The target is tubulin-specific chaperone A from Crustacea: MADPRLKQIRIKTGVVNRIAKEKQSYEKETETEKNRLLKFKENGGDSHVLKKQEEVIQESAMMITDCQKRLTAAYADLKAILENEKDLSETEEFQNASKALELALPHF

The starting binder is a nanobody: QVQLQESGGGLVQAGGSLRLSCAASGHTSSIETMGWFRQAPGKEREFVGAILLSLKVTSYADSVKDRFTISRDNAKNTVYLEMNNLKPEDTAVYYCAAGAWSRRSGGPLMQYQYWGQGTQVTVSS

Folding the sequences together gives this model.
């Protein structure tokens, strides 16, 4: 039988990594849209289009905040599982989970 | 409250080694992470490395990876930063920081509630 603890570790590791990538995507999108807004303003762009573009930037920024909250919760969940399952420390799943925590640690 | 005290800073020649210590006192049972940051004159404070105390997971900035090592004393509330092959660009005030894990959104740095006063590291060429 497959060990259900290893499956849980693998799933929770994937959640952390996926949210971190999602956050990075929104950060890049926000920066890209800010640059586009600046250029549009420099070219005397239409006020209705400017207002719409500002709304897109604000939405992307709110998604970054949401991703950080979700990442924080997912990180805490994975950390707690590893603390309770230290006997699995030699498994690939545990080591991959530890790497996910290592990569996320500078961002908290 | 938690108090952090750094020690071990000083002057060292390029290529040399130095070990910083950070002693935590007070209500330390809530601390989950301890980290090292540095700030050179005219620059923003930057992340150096951190340790997640319960799992001993460490992480380092790319600029110091393979040269710096964080460890803890299991018998004490003390964390060390072992710095090897030091370079003039490592010259900075080094700060110890500690915190409970935070759910706040933020930038690239972890939310740290407690900070030491810093210790000067100067690397001469």
């Amino acid at each position: 039988m497959a060990d259900p603890r290893l499956k849980q570790i693998r799933i929770k590791t994937g959640v952390v990594n996926r949210i971190a990538k999602e956050k990075q995507s929104y950060e890049k999108e926000t920066e890209t849209e800010k640059n586009r807004l600046l250029k549009f303003k420099e070219n005397g762009g239409d006020s209705h289009v400017l207002k719409k573009q500002e709304e897109v930037i604000q939405e992307s920024a709110m998604m970054i905040t949401d991703c950080q909250k979700r990442l924080t919760a997912a990180y805490a969940d994975l950390k707690a599982i590893l603390e309770n399952e230290k006997d699995l420390s030699e498994t690939e799943e545990f080591q991959n989970a530890s790497k996910a925590l290592e990569l996320a640690l500078p961002h908290f | 409250q938690v108090q952090l005290q750094e020690s071990g800073g000083g002057l060292v020649q390029a290529g040399g080694s130095l070990r910083l210590s950070c002693a935590a006192s007070g209500h330390t049972s809530s601390i989950e992470t301890m980290g090292w940051f540095r700030q050179a004159p005219g620059k923003e404070r930057e992340f150096v490395g951190a340790i997640l105390l319960s799992l001993k997971v460490t992480s380092y900035a790319d600029s110091v990876k393979d040269r710096f090592t964080i460890s803890r004393d299991n018998a004490k509330n003390t964390v060390y930063l072992e710095m090897n092959n030091l370079k003039p660009e490592d010259t900075a005030v080094y700060y110890c920081a500690a915190g409970a894990w935070s759910r706040r959104s933020g930038g690239p740095l972890m939310q740290y509630q407690y900070w030491g006063q810093g210790t000067q590291v100067t690397v001469s060429s």

The site is mostly helical. It offers the target's nonpolar Leu82, Leu101, Leu105 and Pro106, aromatic Tyr75 and Phe108, and charged Lys79, Glu83, Lys86 and Glu102.

Every structure and outcome here reflects a computer model's view of the interface rather than a laboratory measurement. Numbering is sequential along each chain, without an antibody scheme. Each variant is built on and compared with the best design so far, called the template. Changed residues are always the binder's, and those they touch are the target's.

## Thr58His and Arg103Thr

Q: Thr58 in CDR2 grazes target Glu102, while Arg103 in CDR3 has no lasting contact. True or false: Thr58His with Arg103Thr would cost some predicted binding.

A: True, predicted binding falls, so the template stays. The variant cannot be placed reliably, leaving the cause unclear.

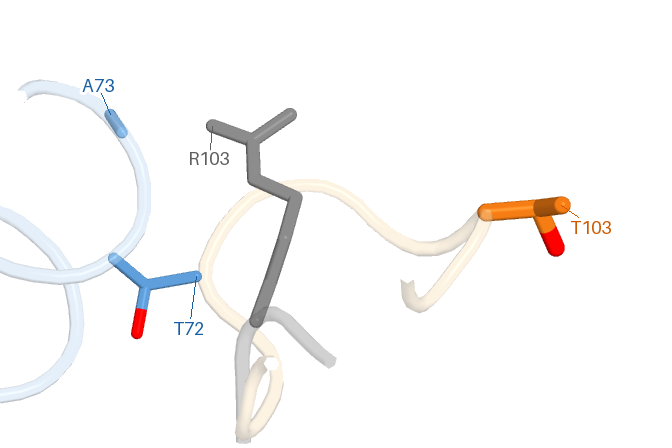
Arg103Thr, overlaid on the template's pose near target Thr72 and Ala73, with the old side chain gray, the new orange and target residues blue. The close-ups each come from a single predicted structure, whose polar contacts are dashed; a bond that most other predictions lack is treated as absent in the text.

## Val57Ile and Met110Leu

Q: Val57 in CDR2 rests on target Leu101 and Glu102, and Met110 in CDR3 on Phe108. True or false: with Val57Ile and Met110Leu, modelled binding falls below the template's.

A: False; it is predicted to bind better and becomes the template. Ile57 also reaches target Ser98, though Leu110 has no steady partner and binder Trp101 leaves Ala76. Isoleucine's extra carbon may improve the fit, but either change could be responsible.

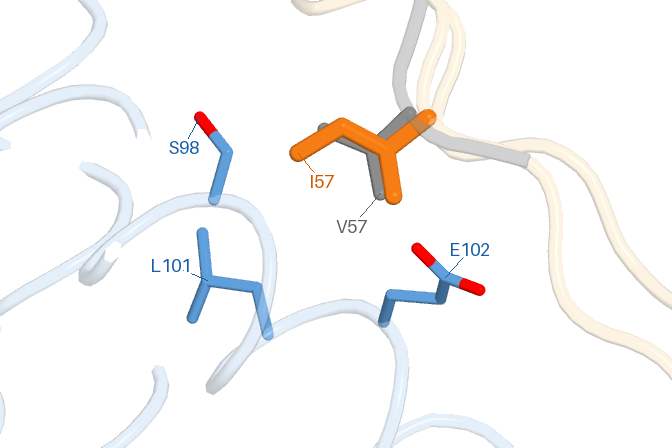
Val57Ile with target Ser98, Leu101 and Glu102.

## Arg104Leu

Q: Arg104 in CDR3 makes no regular contact with the target. Is Arg104Leu worth trying?

A: Probably not; binding is predicted to fall sharply. No dependable pose emerges. Contacts do not explain this, though arginine might support the loop's shape.

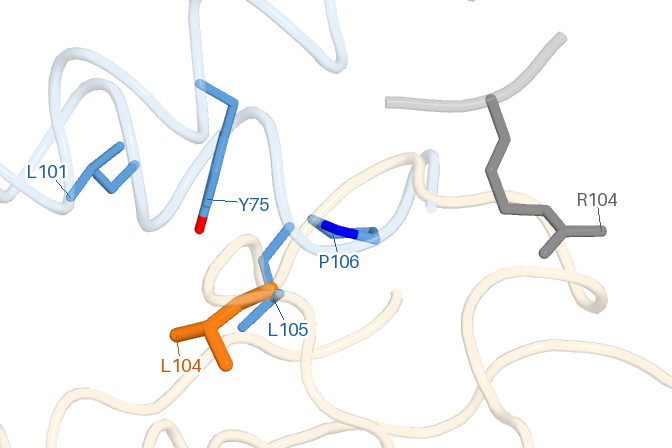
Arg104Leu, overlaid on the template's pose near target Tyr75, Leu101, Leu105 and Pro106.

## Ser59Asn and Trp101Val

Q: Ser59 in CDR2 hydrogen-bonds to the backbone of target Glu102 and nestles against Leu105 and Pro106. Trp101 in CDR3 meets Tyr75, Lys79, Leu105 and Phe108. Is predicted binding gained or reduced with Ser59Asn and Trp101Val?

A: Greatly reduced, in the model, and the pose is uncertain. Asparagine may crowd serine's niche, valine may cover too little surface, or both.

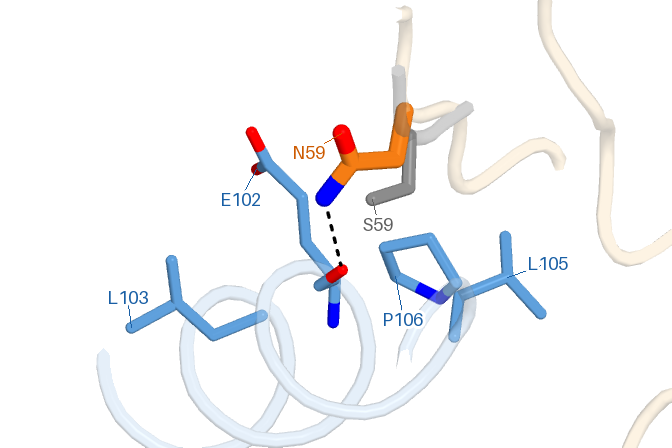
Ser59Asn with target Glu102, Leu105 and Pro106.

## Trp101Phe

Q: Binder Trp101 lies against target Tyr75, Lys79, Leu105 and Phe108. Rank Trp101Phe against the template: which is predicted to bind more strongly?

A: The variant is computed to be stronger and becomes the template. Phe101 touches target Thr72, Tyr75 and Phe108, and binder Leu55 gains Lys86. The smaller ring may settle more easily while keeping its aromatic neighbors.

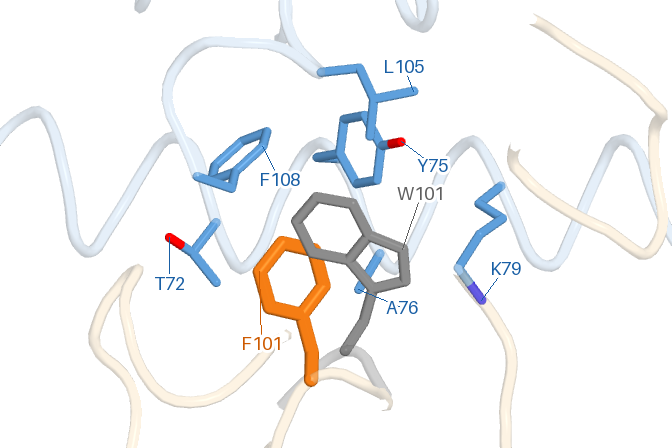
Trp101Phe with target Thr72, Tyr75, Lys79, Leu105 and Phe108.

## Gln111Ile and Tyr112Phe

Q: In CDR3, Gln111 brushes target Tyr75, Leu105 and Phe108, and Tyr112 just reaches Phe108. True or false: Gln111Ile with Tyr112Phe would cost some predicted binding.

A: True, the predicted loss is large. Ile111 presses on target Phe108 and Phe112 still skims it, but binder Leu55 loses Lys86 and Phe101 loses Thr72. The discarded polar groups may have helped position the loop.

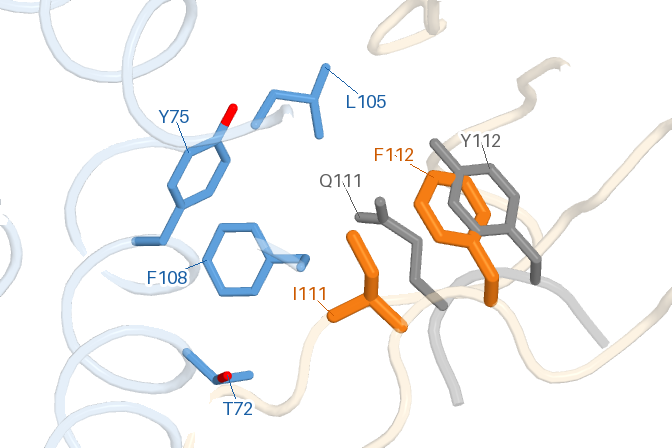
Gln111Ile and Tyr112Phe with target Thr72, Tyr75, Leu105 and Phe108.

## Ser54Arg and Ser59Gly

Q: In CDR2, Ser54 hydrogen-bonds to target Glu83 and, through its backbone, Lys86. Ser59 bonds to Glu102's backbone. True or false: with Ser54Arg and Ser59Gly, modelled binding falls below the template's.

A: True, it is predicted to bind far less well, with no trustworthy pose. Both hydroxyls disappear, probably taking anchoring hydrogen bonds with them.

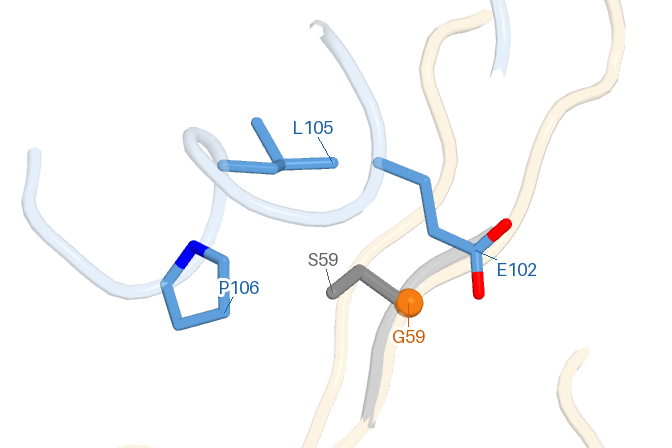
Ser59Gly, overlaid on the template's pose near target Glu102, Leu105 and Pro106.

## Leu52Val

Q: Leu52 in CDR2 leans on target Lys79. Is Leu52Val worth it?

A: Probably not; a steep drop in binding is predicted. Val52 still touches Lys79, so the contacts give no clear explanation. A shorter side chain that branches near the backbone may fill the space less well.

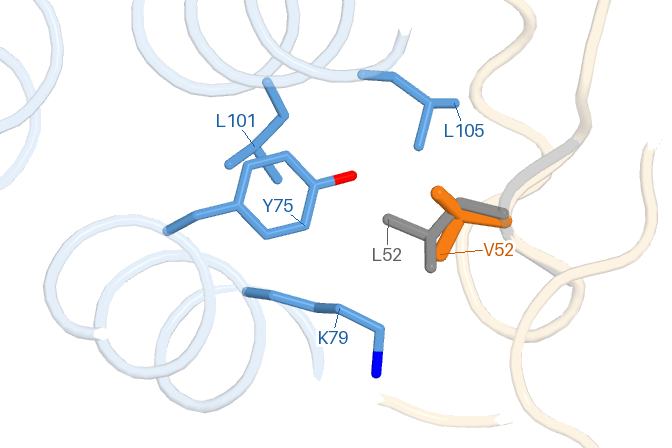
Leu52Val with target Tyr75, Lys79, Leu101 and Leu105.

## Thr33Phe and Pro108Ile

Q: Thr33 in CDR1 grazes target Leu105, and Pro108 in CDR3 has no stable partner. Is predicted binding gained or reduced with Thr33Phe and Pro108Ile?

A: Reduced, the model predicts. Phe33 finds no lasting contact, and Ile108 only skims target Thr72 and Ala76. Binder Leu110 replaces Phe101 against target Phe108, and binder Leu55 loses Lys86. The added bulk seems to reshuffle the packing without extending it.

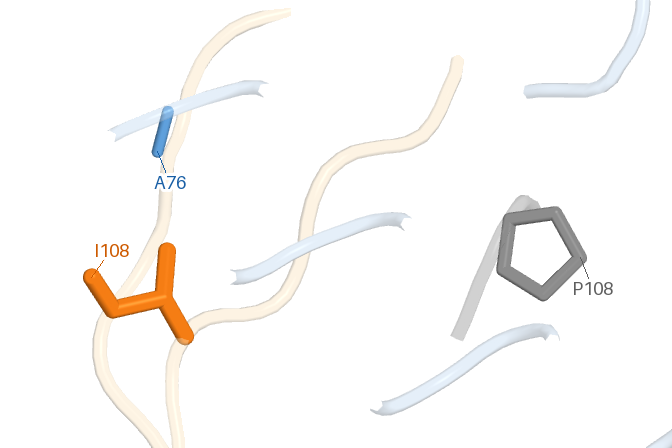
Pro108Ile near target Ala76, with the earlier binder overlaid on the new pose.

## Ile57Phe and Ser59Thr

Q: Ile57 contacts target Ser98, Leu101 and Glu102, beside Ser59's bond to the Glu102 backbone. Which is predicted to bind more strongly, Ile57Phe with Ser59Thr or the template?

A: The template, by a wide predicted margin. The pose shifts, Phe57 trades target Leu101 for Leu82, and Thr59 loses the hydrogen bond despite having a hydroxyl. Binder Ser54's bond to Lys86 also goes. This stretch may lack room for the larger pair.

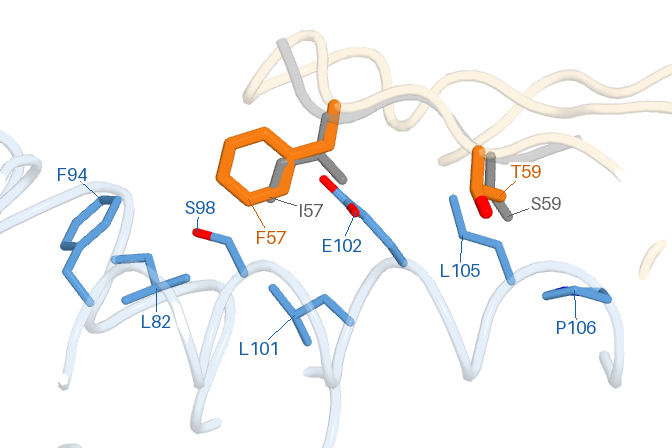
Ile57Phe and Ser59Thr with target Leu82, Ser98, Leu101, Glu102 and Leu105.

## Ala50Tyr and Pro108Lys

Q: Ala50 in CDR2 sits against target Leu105, while binder Pro108 has no steady contact. True or false: Ala50Tyr with Pro108Lys would cost some predicted binding.

A: True, much predicted binding is lost, and the placement is unreliable. Tyrosine may overfill alanine's space, although the lysine could contribute.

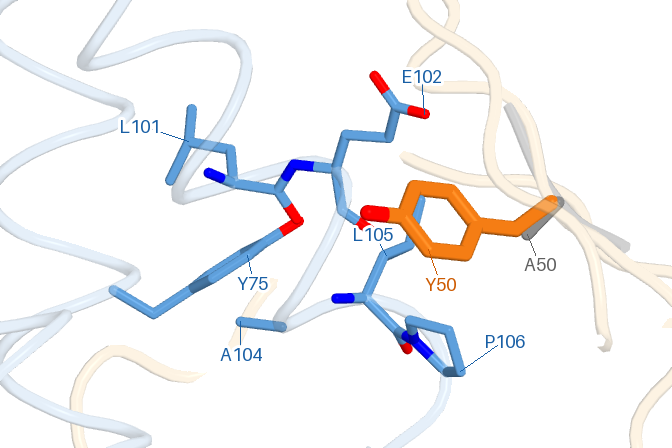
Ala50Tyr, overlaid on the template's pose near target Tyr75, Leu101 and Leu105.

## Leu52Asn and Leu55Ala

Q: In CDR2, Leu52 meets target Lys79, and Leu55 meets Leu82, Glu83 and Lys86. True or false: with Leu52Asn and Leu55Ala, modelled binding falls below the template's.

A: True, it is predicted to bind much less well, and no clear pose forms. Even charged residues have nonpolar stems, which leucines probably cover better than polar asparagine or tiny alanine.

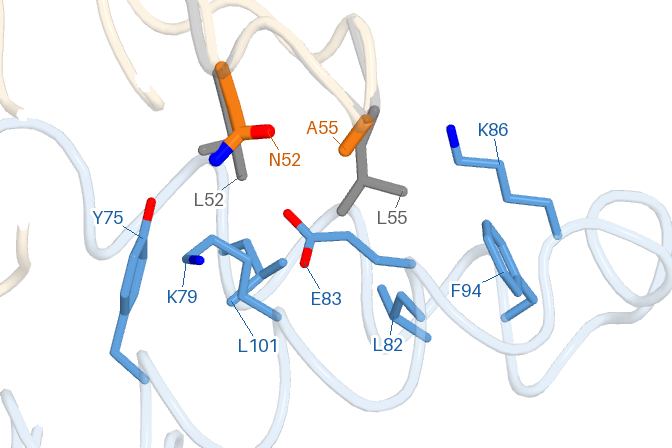
Leu52Asn and Leu55Ala, overlaid on the template's pose near target Lys79, Leu82, Glu83 and Lys86.

## Leu55Ile and Tyr112Trp

Q: Leu55 lies on target Leu82, Glu83 and Lys86, and Tyr112 brushes Phe108. Is Leu55Ile with Tyr112Trp worthwhile?

A: Probably not; binding is predicted to fall. Trp112 meets target Phe108 and bonds to Leu105's backbone, but the pose shifts and Ile55 touches Lys79 and Glu83. Binder Ser54 trades its Lys86 bond for one to Lys79, and binder Phe101 leaves Tyr75 and Phe108. The new contacts apparently do not repay those displaced.

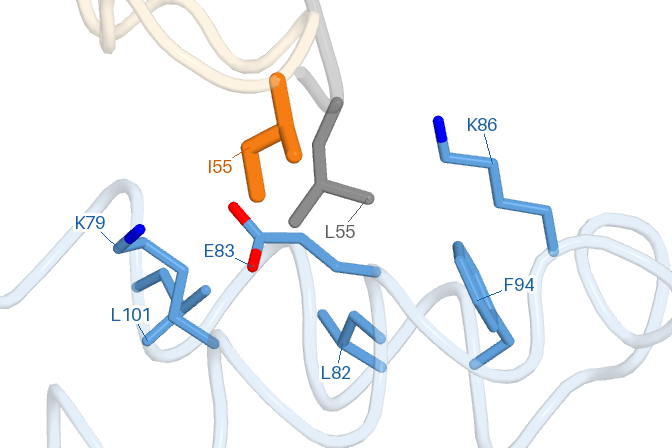
Leu55Ile with target Lys79, Leu82, Glu83 and Lys86.

## Gly99Leu and Ala100Val

Q: Neither Gly99 nor Ala100 in CDR3 consistently touches the target. Is predicted binding gained or reduced with Gly99Leu and Ala100Val?

A: Gained, the model predicts, and this becomes the template. Leu99 reaches target Phe108, while Val100 has no regular partner. Binder Pro108 gains Thr72 and Ala73, and Leu110 gains Thr72. Meanwhile binder Ala50 leaves Leu105, and Phe101 leaves Thr72 and Tyr75. CDR3 seems to repack favorably, through either change or both.

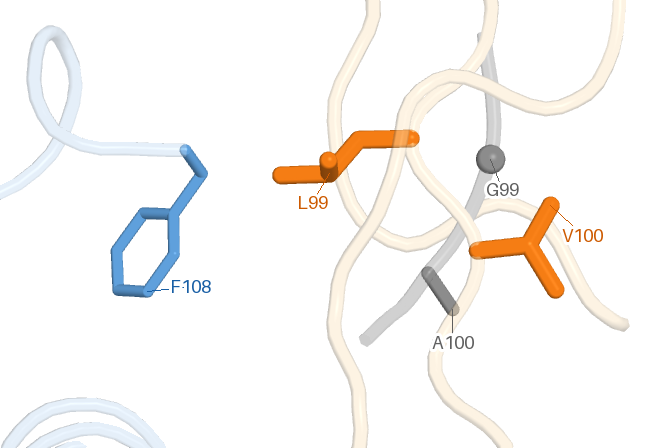
Gly99Leu and Ala100Val near target Phe108, with the earlier binder overlaid on the new pose.

## Leu109Pro and Tyr112Arg

Q: In CDR3, Leu109 grazes target Thr72, and Tyr112 now rests on Phe108. Rank Leu109Pro with Tyr112Arg against the template: which has stronger predicted binding?

A: The template is predicted to bind far more strongly. Pro109 takes over target Thr72 and Ala73 from binder Pro108, and Arg112 holds nothing steadily. Binder Phe101 regains Thr72 and Tyr75, but Ser54 loses its Lys86 bond. Removing the aromatic contact or stiffening the loop could be responsible.

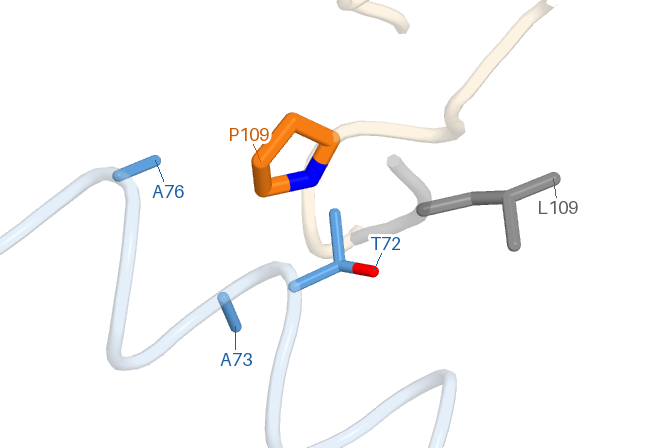
Leu109Pro near target Thr72, Ala73 and Ala76, with the earlier binder overlaid on the new pose.

## Ser54His

Q: Ser54 hydrogen-bonds to target Glu83 and, by its backbone, Lys86. True or false: Ser54His would cost some predicted binding.

A: True, predicted binding drops heavily. His54 keeps the backbone bond and touches Glu83 without bonding to it. Binder Ile57 loses target Leu101, and binder Pro108 loses Thr72 and Ala73, though Phe101 regains Thr72. Serine's compact hydroxyl probably suits the carboxylate better than a bulky ring does.

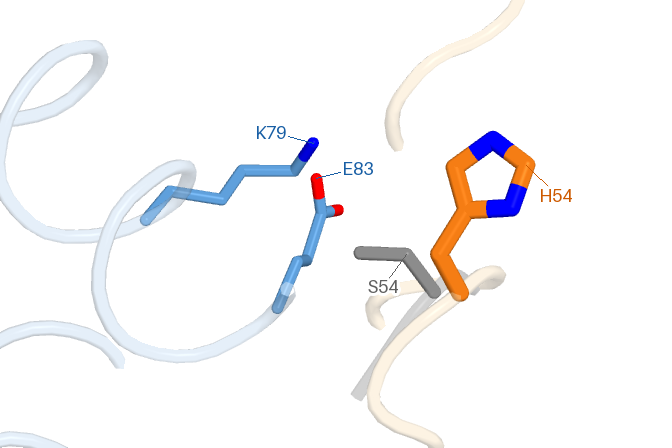
Ser54His with target Lys79 and Glu83.

## Ile57Asn and Ser59Asn

Q: Ile57 covers target Ser98, Leu101 and Glu102, while Ser59 bonds to Glu102's backbone and touches Leu105. True or false: with Ile57Asn and Ser59Asn, modelled binding falls below the template's.

A: True, it is expected to bind far less well, and its position is unresolved. Amides may be too polar at 57, too large at 59, or both.

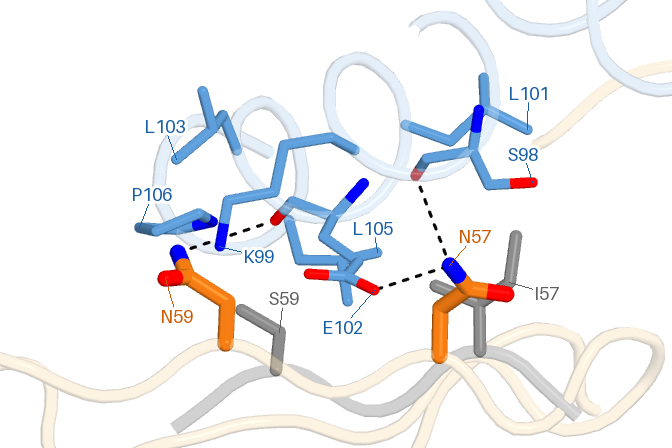
Ile57Asn and Ser59Asn with target Ser98, Leu101, Glu102 and Leu105.

## Thr58Ile

Q: Thr58 only skims target Glu102. Is Thr58Ile worth it?

A: Not for binding; little change is expected, and the template stays. Ile58 touches Glu102 just as lightly, suggesting that this side chain contributes little to the interface.

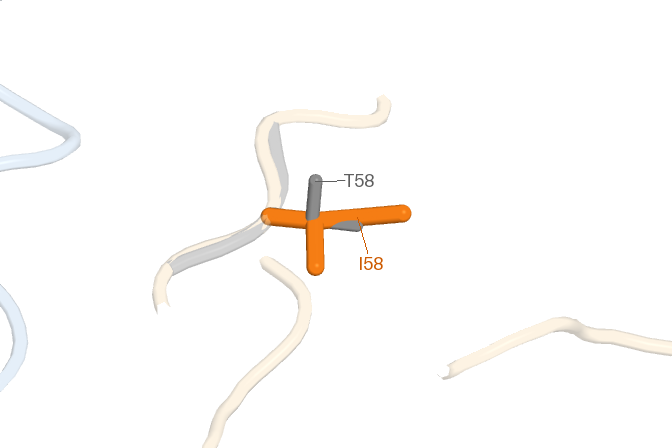
Thr58Ile, with no target residue close enough to draw.

## What this target wants

The best design carries Val57Ile, Gly99Leu, Ala100Val, Trp101Phe and Met110Leu: QVQLQESGGGLVQAGGSLRLSCAASGHTSSIETMGWFRQAPGKEREFVGAILLSLKITSYADSVKDRFTISRDNAKNTVYLEMNNLKPEDTAVYYCAALVFSRRSGGPLLQYQYWGQGTQVTVSS

It is predicted to bind far better than the starting nanobody, and its interface is modelled with confidence.

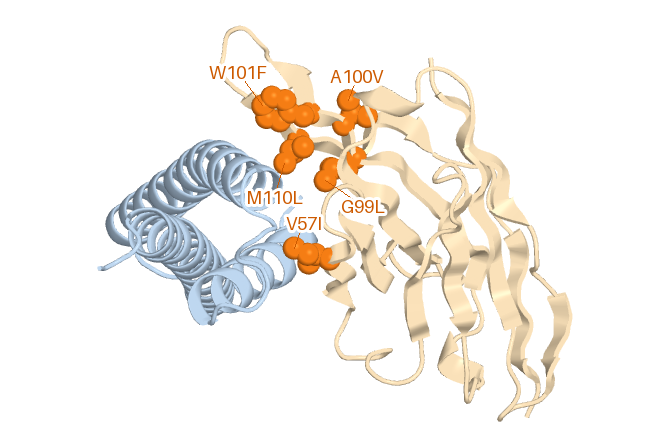
The final complex, with the target pale blue, the binder pale orange and side chains that differ from the start as orange spheres.

The predictions favor a CDR2 that mixes small hydrogen-bonding residues with aliphatic ones. Binder Ser54 bonds to target Glu83 and Lys86, and Ser59 to the Glu102 backbone. Binder Leu52 and Leu55 cover target Lys79, Leu82 and Glu83, while Ile57 covers Ser98, Leu101 and Glu102. Only positions 52 and 54 among these are tested alone. Binder Glu32's salt bridge to Lys79 and framework Phe47's contact with Pro106 are present but untested.

In CDR3, they favor nonpolar and aromatic packing. Binder Leu99, Leu110 and Tyr112 gather around target Phe108, and binder Pro108 meets Thr72 and Ala73. Phenylalanine is preferred to tryptophan at binder position 101.

They disfavor bulk at binder position 54, shortening Leu52, and turning Arg104 into leucine despite its lack of steady contacts. Paired changes also caution against replacing Leu55, Ser59 or Tyr112, or enlarging Ala50.